The target is the hydrogenase iron-sulfur subunit: MTRENKKIIAFCCAESAYRAADRAGRLRIRYPDNVRVIRIPCAGRVSVLHILKAFEKGAAGVLVMGCQEGACRHLTGNIRAKERVKYAKDLLKEVGINGQRVKMVNFGPDMAQKFAREIEEMVEKIKEEK

The starting antibody Fv, numbered sequentially along its heavy (H:) and light (L:) chains, is: VH: QVQLQESGPGLVKPSETLSLTCTVSGFTISDNDWHWVRQAPGKGLEWLGVINESGTTNYNTPFTSRLTISVDTSKNQFSLKLSSVTAADTAVYYCARGHLLNLDHWGQGTLVTVSS VL: EIVLTQSPDFQSVTPKEKVTITCRASQSVILLLHWYQQKPDQSPKLLIKHSYVLVSGIPSRFSGSGSGTDFTLTINSLEAEDAATYYCQQSLQPPWTFGQGTKLEIK

In silico complex, binder last:
Amino acid sequence: MTRENKKIIAFCCAESAYRAADRAGRLRIRYPDNVRVIRIPCAGRVSVLHILKAFEKGAAGVLVMGCQEGACRHLTGNIRAKERVKYAKDLLKEVGINGQRVKMVNFGPDMAQKFAREIEEMVEKIKEEK
Amino acid sequence: QVQLQESGPGLVKPSETLSLTCTVSGFTISDNDWHWVRQAPGKGLEWLGVINESGTTNYNTPFTSRLTISVDTSKNQFSLKLSSVTAADTAVYYCARGHLLNLDHWGQGTLVTVSS
Amino acid sequence: EIVLTQSPDFQSVTPKEKVTITCRASQSVILLLHWYQQKPDQSPKLLIKHSYVLVSGIPSRFSGSGSGTDFTLTINSLEAEDAATYYCQQSLQPPWTFGQGTKLEIK
């Protein structure tokens, strides 16, 4: 299987990253089309199990996209998401998968260009592994 | 090197509370998950519960009303209290460190007998 | 709750033989299946984590395989010190559960 066809799963906070993704679509900002956006109420709802299941189902990378620090309605949600992403990275390393395939990123609702760049960066990181 | 040591009374009367402490050395207790597992004589291993670094607990279903796991970071210890014990609670009790969803370090175990 | 069923319950084996122990989960545990060795009157010791990752300091004659529901622990060329009870354990979801154990005795 080629790496260019593998999916990236993006868990997007409804109040920030999801709106940025929607804005990127409305502005027709280009980014790789092998991403599946999943709208979530808060990044703090993403568990280690959600991340592991994404990889089990063939995801090449996972992005957890939350609100900007200090701007989040659920401030502890970003803290919990960061801890879980760190744990997932360490677990992936133990089973021989590059921990950089999972990343936590913070967004404001108008950051459409940042959304596109983060997708591009994850796609490039996956290609460079081999 | 991480070491765990269980301590507490080896004999507890029925209906009373079993109380054990696990002392952790070689590692800071606030950085991992901490578990209790028991083994009745001649039987297999039974997971009792966990307390994580944030103080959140999760207990095995039959013990949810009787079990309390707590941590004392100043003493680098975590503890188990099991109330209303019966002879069925006679077992070797182990404390263990959870790391990346497995139990990588275990105490040597302490036998607790429930007998009148 | 996820039930783990080991096979066999007991096996008497000759040194230098290959030993295979299986663990079947009642539902997928992905790779969150671990193997422990417990010698008489000792605490359990982690051998294999995440189905196939050998723990540092464990002899290379031990190996693990499998994913989902079916897992295998293999001891290539058994040694006398390997006489013990072996347990599988899942950590996909609480309550964490163990298999019933497989006791290995030497000849």
């Amino acid at each position: 299987m080629t790496r260019e066809n593998k999916k990236i799963i993006a868990f997007c906070c409804a109040e920030s990253a999801y709106r940025a993704a929607d804005r990127a679509g409305r502005l027709r900002i280009r980014y790789p089309d092998n991403v599946r956006v999943i709208r979530i109420p808060c990044a703090g709802r993403v568990s280690v199990l959600h991340i592991l299941k994404a990889f089990e189902k063939g995801a090449a990378g996972v992005l957890v996209m939350g609100c900007q620090e200090g701007a989040c309605r659920h401030l502890t949600g970003n803290i919990r998401a960061k801890e879980r992403v760190k744990y997932a990275k360490d677990l992936l390393k133990e089973v021989g998968i590059n921990g950089q395939r999972v990343k936590m990123v913070n967004f404001g609702p108008d950051m459409a260009q940042k959304f596109a760049r983060e997708i591009e960066e994850m796609v490039e990181k996956i290609k460079e592994e081999k | 090197q991480v070491q765990l040591q269980e301590s507490g009374p080896g004999l507890v009367k029925p209906s009373e509370t079993l109380s054990l402490t696990c002392t952790v050395s070689g590692f800071t207790i606030s950085d991992n998950d901490w578990h209790w597992v028991r083994q009745a004589p001649g039987k297999g291993l039974e997971w009792l519960g966990v307390i994580n670094e944030s103080g959140t607990t999760n207990y095995n279903t039959p013990f949810t009303s009787r079990l309390t796991i707590s941590v004392d970071t100043s003493k680098n210890q975590f503890s188990l209290k099991l109330s209303s014990v019966t002879a069925a609670d006679t077992a070797v009790y182990y404390c263990a460190r959870g790391h990346l969803l497995n139990l990588d370090h275990w105490g040597q175990g302490t036998l607790v007998t429930v007998s009148s | 709750e996820i039930v783990l069923t080991q096979s066999p319950d007991f096996q008497s084996v000759t040194p230098k033989e290959k030993v295979t122990i299986t663990c079947r989960a009642s539902q997928s545990v992905i790779l969150l299946l671990h193997w422990y060795q417990q010698k008489p009157d000792q605490s359990p010791k982690l051998l294999i984590k995440h189905s196939y990752v050998l723990v540092s300091g464990i002899p290379s004659r031990f190996s693990g395989s499998g994913s989902g529901t079916d897992f295998t622990l293999t001891i290539n060329s058994l040694e006398a010190e390997d006489a013990a009870t072996y347990y599988c354990q899942q950590s996909l979801q609480p309550p964490w559960t163990f298999g019933q154990g497989t006791k290995l005795e030497i000849k």

All structures and outcomes here are computed rather than measured, so real binding may differ.

Problem: Is the L:I30Y/L:L92I variant predicted to strengthen or weaken binding?

Solution: It is predicted to weaken it, so the starting design remains the baseline. There, L:Ile30 rests against the target's Lys53 and Glu56, and L:Leu92 against Leu49 (target residues carry no prefix). The variant cannot be placed reliably. Either the bulky tyrosine or isoleucine's branching near the backbone may fit poorly.

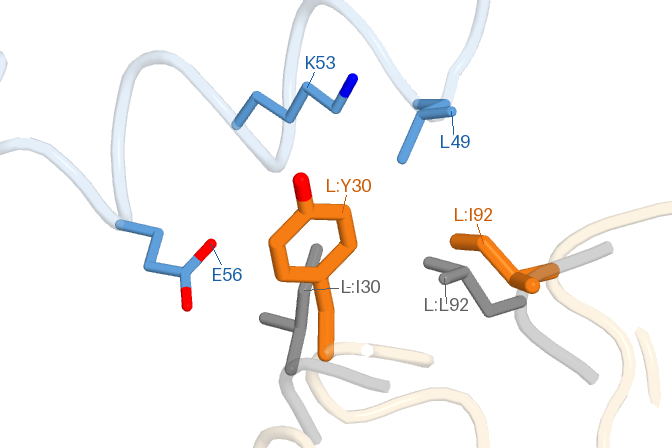
L:I30Y/L:L92I is shown near Leu49, Lys53 and Glu56, with old side chains gray, new ones orange and target residues blue. Dashes in these pictures mark polar contacts in a single prediction; the discussion ignores those that don't recur across predictions.

Problem: Does the L:L92V variant lose affinity for the target?

Solution: No, it gains predicted affinity and becomes the baseline. L:Val92 meets Leu49 just as leucine does. The contacts alone do not explain the gain, though a shorter hydrophobic side chain may sit more comfortably against this helix.

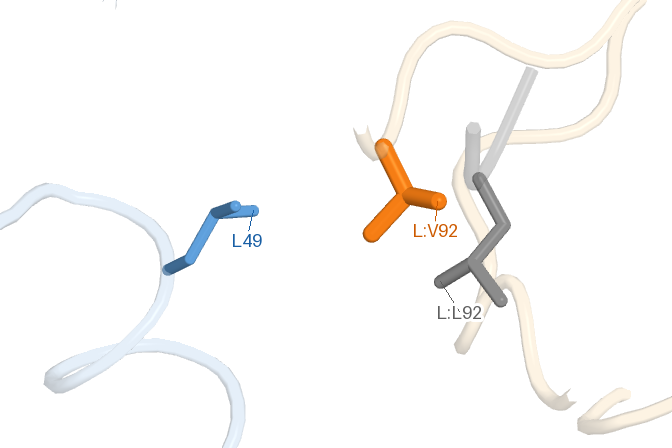
L:L92V is shown beside Leu49.

Problem: Does H:S54D/L:V92L improve binding, or is it a liability?

Solution: Neither; it is predicted to be neutral, and the baseline stands. Neither serine nor aspartate at H:54 steadily touches the target, while L:Leu92 keeps the Leu49 contact. Restoring leucine costs nothing evident here, so valine's advantage may be modest or offset by the aspartate.

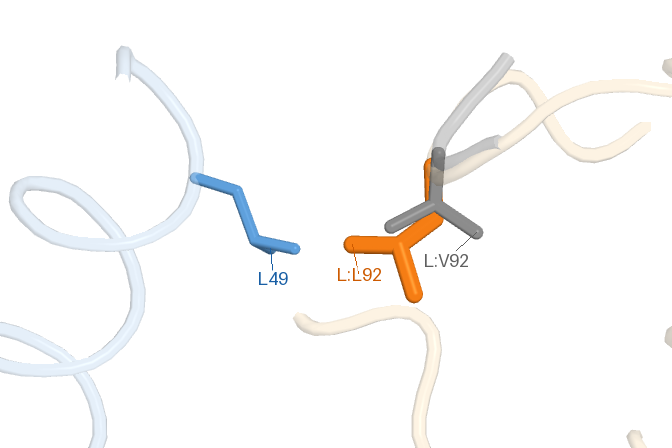
L:V92L is shown beside Leu49.

Problem: How does H:S54K compare with the baseline?

Solution: It is expected to match it and is not kept. H:Lys54 forms a salt bridge with Glu83, where serine has no lasting contact. The attraction may only repay the cost of desolvating the charges and restraining a flexible side chain.

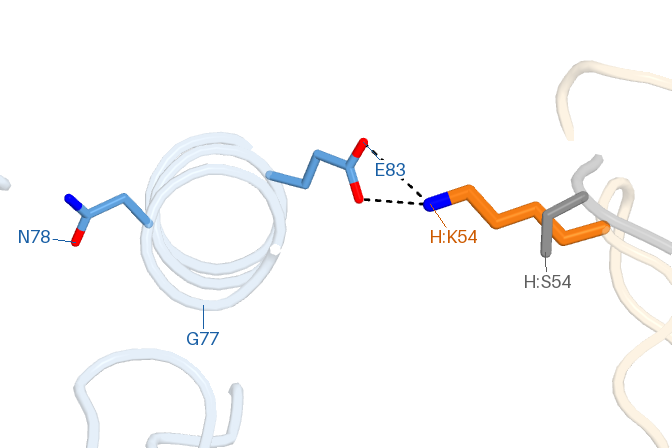
H:S54K is shown with Gly77, Asn78 and Glu83.

Problem: Does H:L100I do anything to binding at all?

Solution: Yes, it greatly weakens predicted binding and is dropped. In CDR-H3, H:Leu100 lies against Tyr87, Asp90 and Glu94, and its backbone hydrogen-bonds to Tyr87. Isoleucine yields no dependable pose. Since the two are hydrophobic isomers, this site appears sensitive to shape.

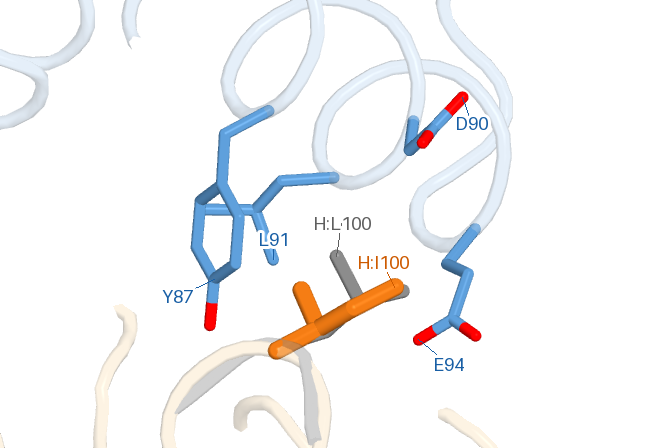
H:L100I is laid onto the baseline pose, with Tyr87, Asp90, Leu91 and Glu94.

Problem: Is H:L101F/H:N102K predicted to strengthen or weaken binding?

Solution: It is predicted to strengthen it greatly, and both substitutions enter the baseline. H:Leu101 engages only Tyr87, through packing and a backbone hydrogen bond. H:Phe101 gives up that bond but spreads across a hydrophobic patch of Val48, Leu49, Tyr87 and Leu91. H:Lys102 replaces an asparagine with no steady partner and forms a salt bridge to Glu94. Either change, or both, could supply the gain.

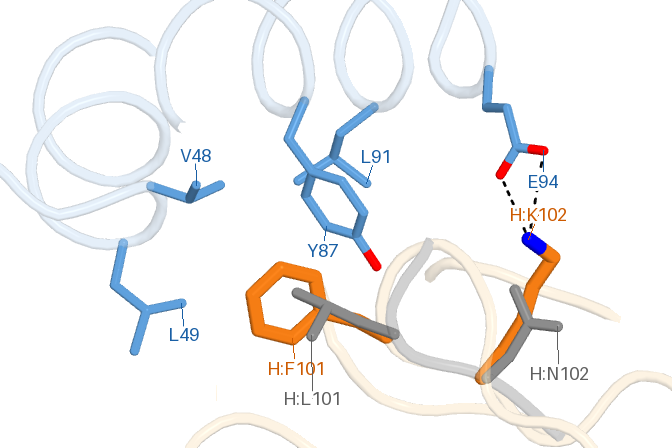
H:L101F/H:N102K is shown with Val48, Leu49, Tyr87, Leu91 and Glu94.

Problem: Does the H:L100Q/L:I30M variant lose affinity?

Solution: Yes, predicted affinity falls sharply, so the baseline stays. There, H:Leu100 covers Tyr87, Asp90, Leu91 and Glu94, while L:Ile30 covers Leu52, Lys53 and Glu56. The variant's placement is uncertain. Polar glutamine or flexible methionine may pack less well, but their effects cannot be separated.

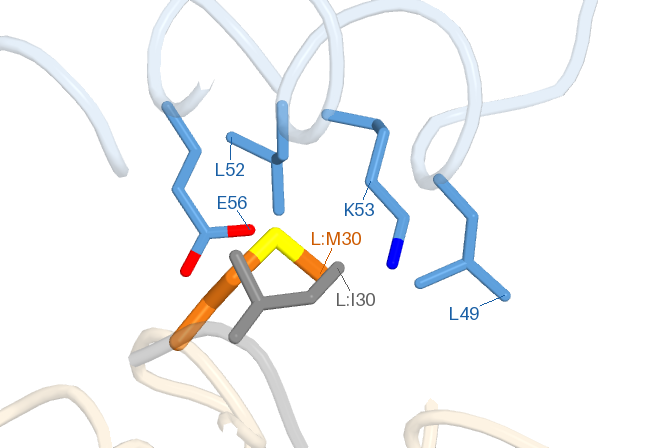
L:I30M is shown with Leu49, Leu52, Lys53 and Glu56.

Problem: Does H:L100Q/L:Y52M improve binding, or is it a liability?

Solution: It is a large predicted liability and is discarded. H:Gln100 retains leucine's hold on Tyr87 but loses Asp90, Leu91 and Glu94. L:Met52 leans on Val95, replacing tyrosine's hydrogen bond to that residue's backbone. Elsewhere, H:Phe101 leaves Leu91 and the H:Lys102 salt bridge breaks. New hydrogen bonds, from L:Ser28 to Glu56 and L:His50 to Tyr87, apparently cannot compensate.

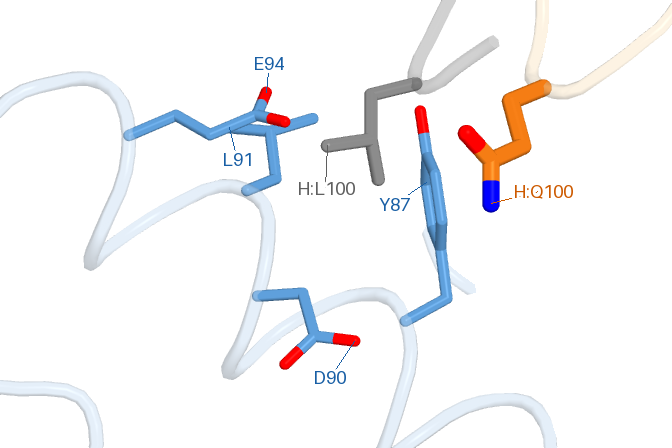
H:L100Q is shown with Tyr87, Asp90, Leu91 and Glu94.

Problem: How does H:F101I/L:V53N fare against the baseline?

Solution: It is expected to underperform by a wide margin and is not kept. H:Phe101 spans the hydrophobic patch, whereas L:Val53 only grazes Glu94 and Val95. No trustworthy pose emerges for the variant. Isoleucine may fill the patch poorly, though polar asparagine near Val95 could also contribute.

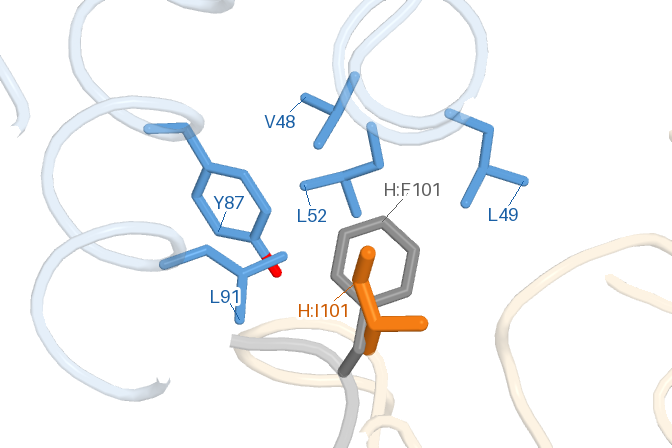
H:F101I is shown with Val48, Leu49, Leu52, Tyr87 and Leu91.

Problem: Does H:L100K/L:L32Q affect binding at all?

Solution: Yes, predicted binding is much weaker, and both leucines stay. H:Leu100 lines the helix bearing Tyr87, and L:Leu32 touches Leu52. The variant's contacts cannot be assigned. Despite the acidic Asp90 and Glu94 near H:100, any attraction to lysine seems outweighed by lost hydrophobic packing at one or both sites.

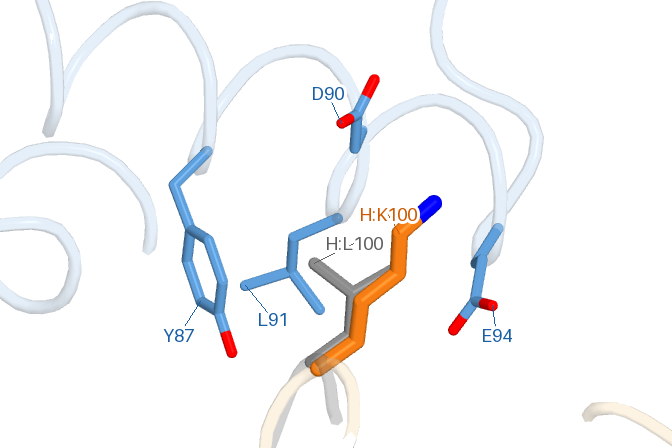
H:L100K is laid onto the baseline pose, with Tyr87, Asp90, Leu91 and Glu94.

Problem: Is H:H99N/L:V92I predicted to strengthen or weaken binding?

Solution: It is predicted to weaken it severely and is dropped. H:His99 just brushes Tyr87, and L:Val92 sits on Leu49; the variant has no reliable placement. This is another setback involving L:Ile92, hinting at a poor fit beside Leu49, but each time a second substitution could be responsible.

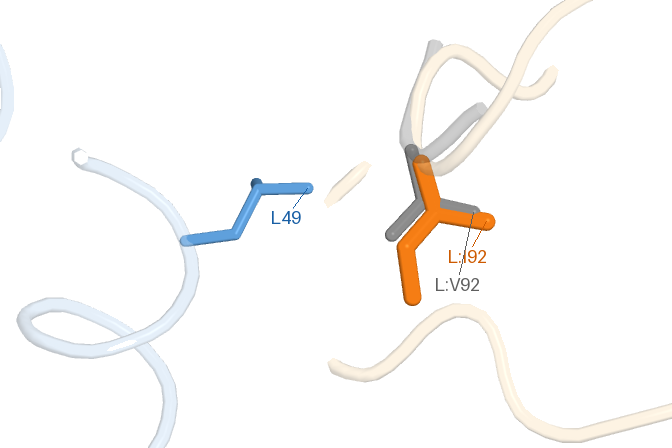
L:V92I is laid onto the baseline pose beside Leu49.

Problem: Does the H:F101M variant lose affinity?

Solution: No, predicted affinity is about the same, and phenylalanine stays. H:Met101 keeps Tyr87 and restores the backbone hydrogen bond to it, but loses Val48, Leu49 and Leu91. Meanwhile, L:Val53 settles onto Val95 and L:Ile30 leaves Leu52. The ring's wider reach thus seems dispensable, which suggests that H:Lys102 contributes to the earlier joint gain.

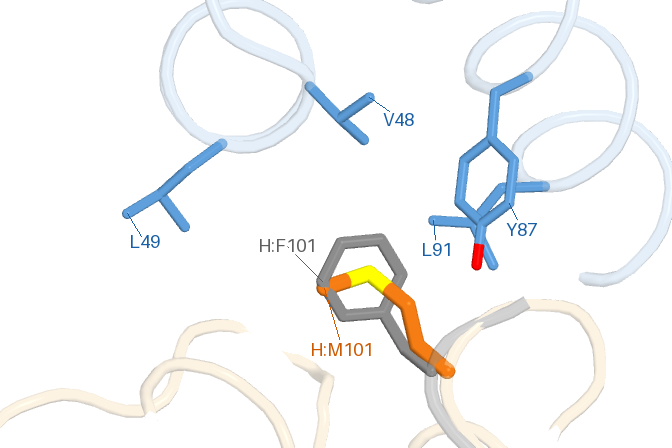
H:F101M is shown with Val48, Leu49, Tyr87 and Leu91.

Problem: Does H:I29V/L:L31I improve binding, or is it a liability?

Solution: It improves predicted binding and becomes the baseline. L:Leu31 has no stable target contact, but L:Ile31 bridges the hydrophobic Leu52 and Val95, and L:Val53 also closes onto Val95. Neither residue at H:29 steadily meets the target. The light-chain packing is a plausible explanation, though H:Val29 could act indirectly.

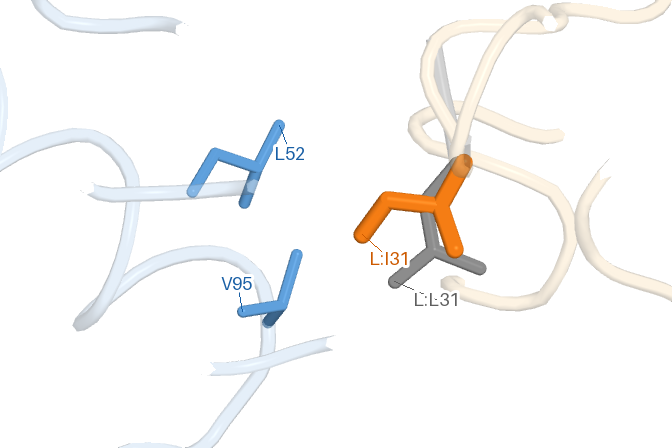
L:L31I is shown with Leu52 and Val95.

Problem: How does H:F101H/L:V53K compare with the baseline?

Solution: It is expected to fall far short and is discarded. Of phenylalanine's partners, H:His101 keeps only Tyr87, adding a backbone hydrogen bond. L:Lys53 touches Glu94 as well as Val95 but forms no salt bridge, and L:Ile31 loses Leu52. Since methionine is tolerated at H:101 with the same contacts as histidine, the cost may lie in histidine's polarity, the lysine, or both.

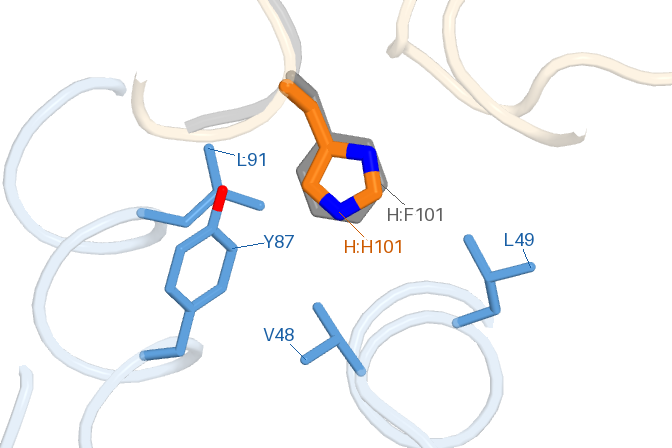
H:F101H is shown with Val48, Leu49, Tyr87 and Leu91.

Problem: Does H:L100F/L:L32A do anything to binding?

Solution: Yes, modelled binding drops steeply, and the baseline holds. The variant cannot be positioned with confidence. Phenylalanine may crowd the space H:Leu100 occupies against Tyr87, Asp90, Leu91 and Glu94, while alanine may be too short to replace L:Leu32 against Leu52.

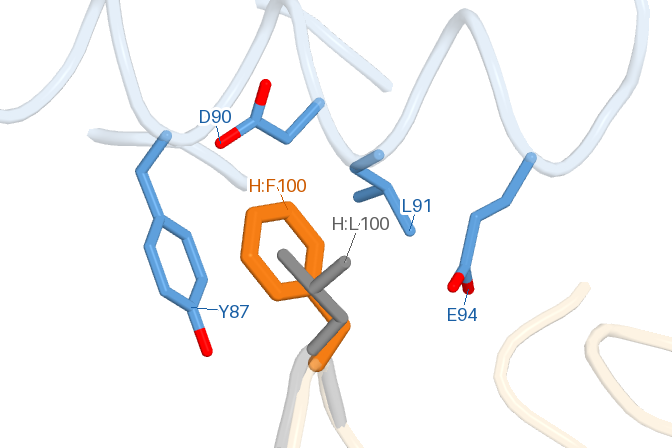
H:L100F is laid onto the baseline pose, with Tyr87, Asp90, Leu91 and Glu94.

Problem: Is H:H99F/L:I31R predicted to strengthen or weaken binding?

Solution: It is predicted to weaken it greatly and is not kept. H:Phe99, like histidine, only skims Tyr87, and now Glu94 too. L:Arg31 loses isoleucine's contacts with Leu52 and Val95, and H:Phe101 slips off Leu49. A charge probably suits this nonpolar spot poorly, although arginine's effect is not isolated.

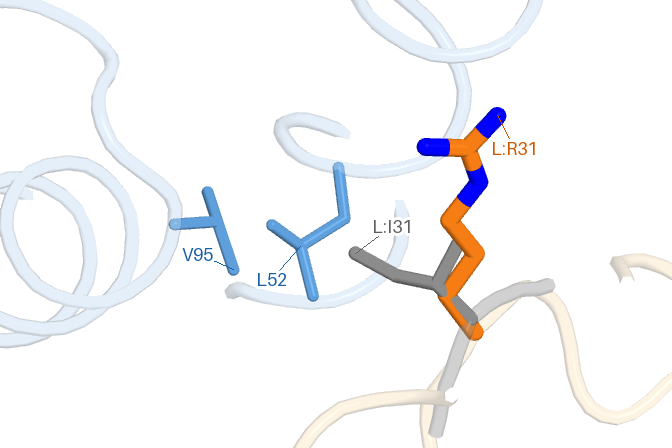
L:I31R is shown with Leu52 and Val95.

The best design overall carries H:I29V/H:L101F/H:N102K/L:L31I/L:L92V. It is predicted to bind far better than the start, with moderate confidence in the modelled interface. Its sequence is: VH: QVQLQESGPGLVKPSETLSLTCTVSGFTVSDNDWHWVRQAPGKGLEWLGVINESGTTNYNTPFTSRLTISVDTSKNQFSLKLSSVTAADTAVYYCARGHLFKLDHWGQGTLVTVSS VL: EIVLTQSPDFQSVTPKEKVTITCRASQSVIILLHWYQQKPDQSPKLLIKHSYVLVSGIPSRFSGSGSGTDFTLTINSLEAEDAATYYCQQSVQPPWTFGQGTKLEIK

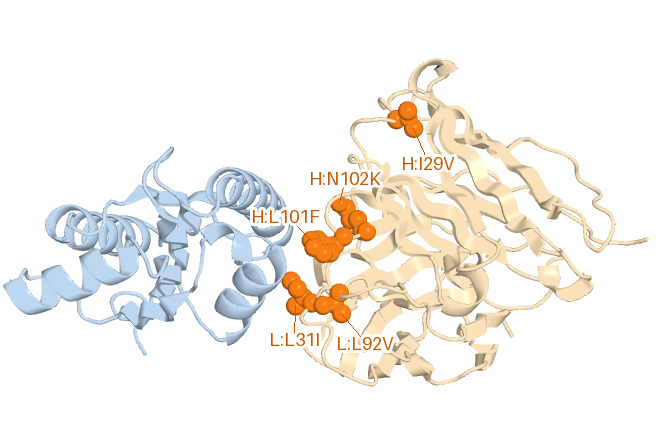
The final complex shows the target in pale blue, the binder in pale orange and the substituted side chains as orange spheres.

The predictions favor well-fitted hydrophobic side chains against this target's helices. Leucine is preferred at H:100, beside Tyr87 and Leu91, with phenylalanine or methionine at H:101. On the light chain, the favored set is aliphatic: L:Ile30, L:Ile31 and L:Leu32 around Leu52, L:Val53 on Val95, and L:Val92 on Leu49. The polar anchor is Glu94, which takes salt bridges from H:Lys102 and L:Lys49 and a hydrogen bond from L:His50.

The predictions argue against replacing H:Leu100, even with isoleucine. They also disfavor polar or charged residues at the hydrophobic positions, isoleucine at H:101 or L:92, and changes to H:His99, though that evidence comes from paired substitutions. An extra salt bridge to Glu83 brings no predicted benefit.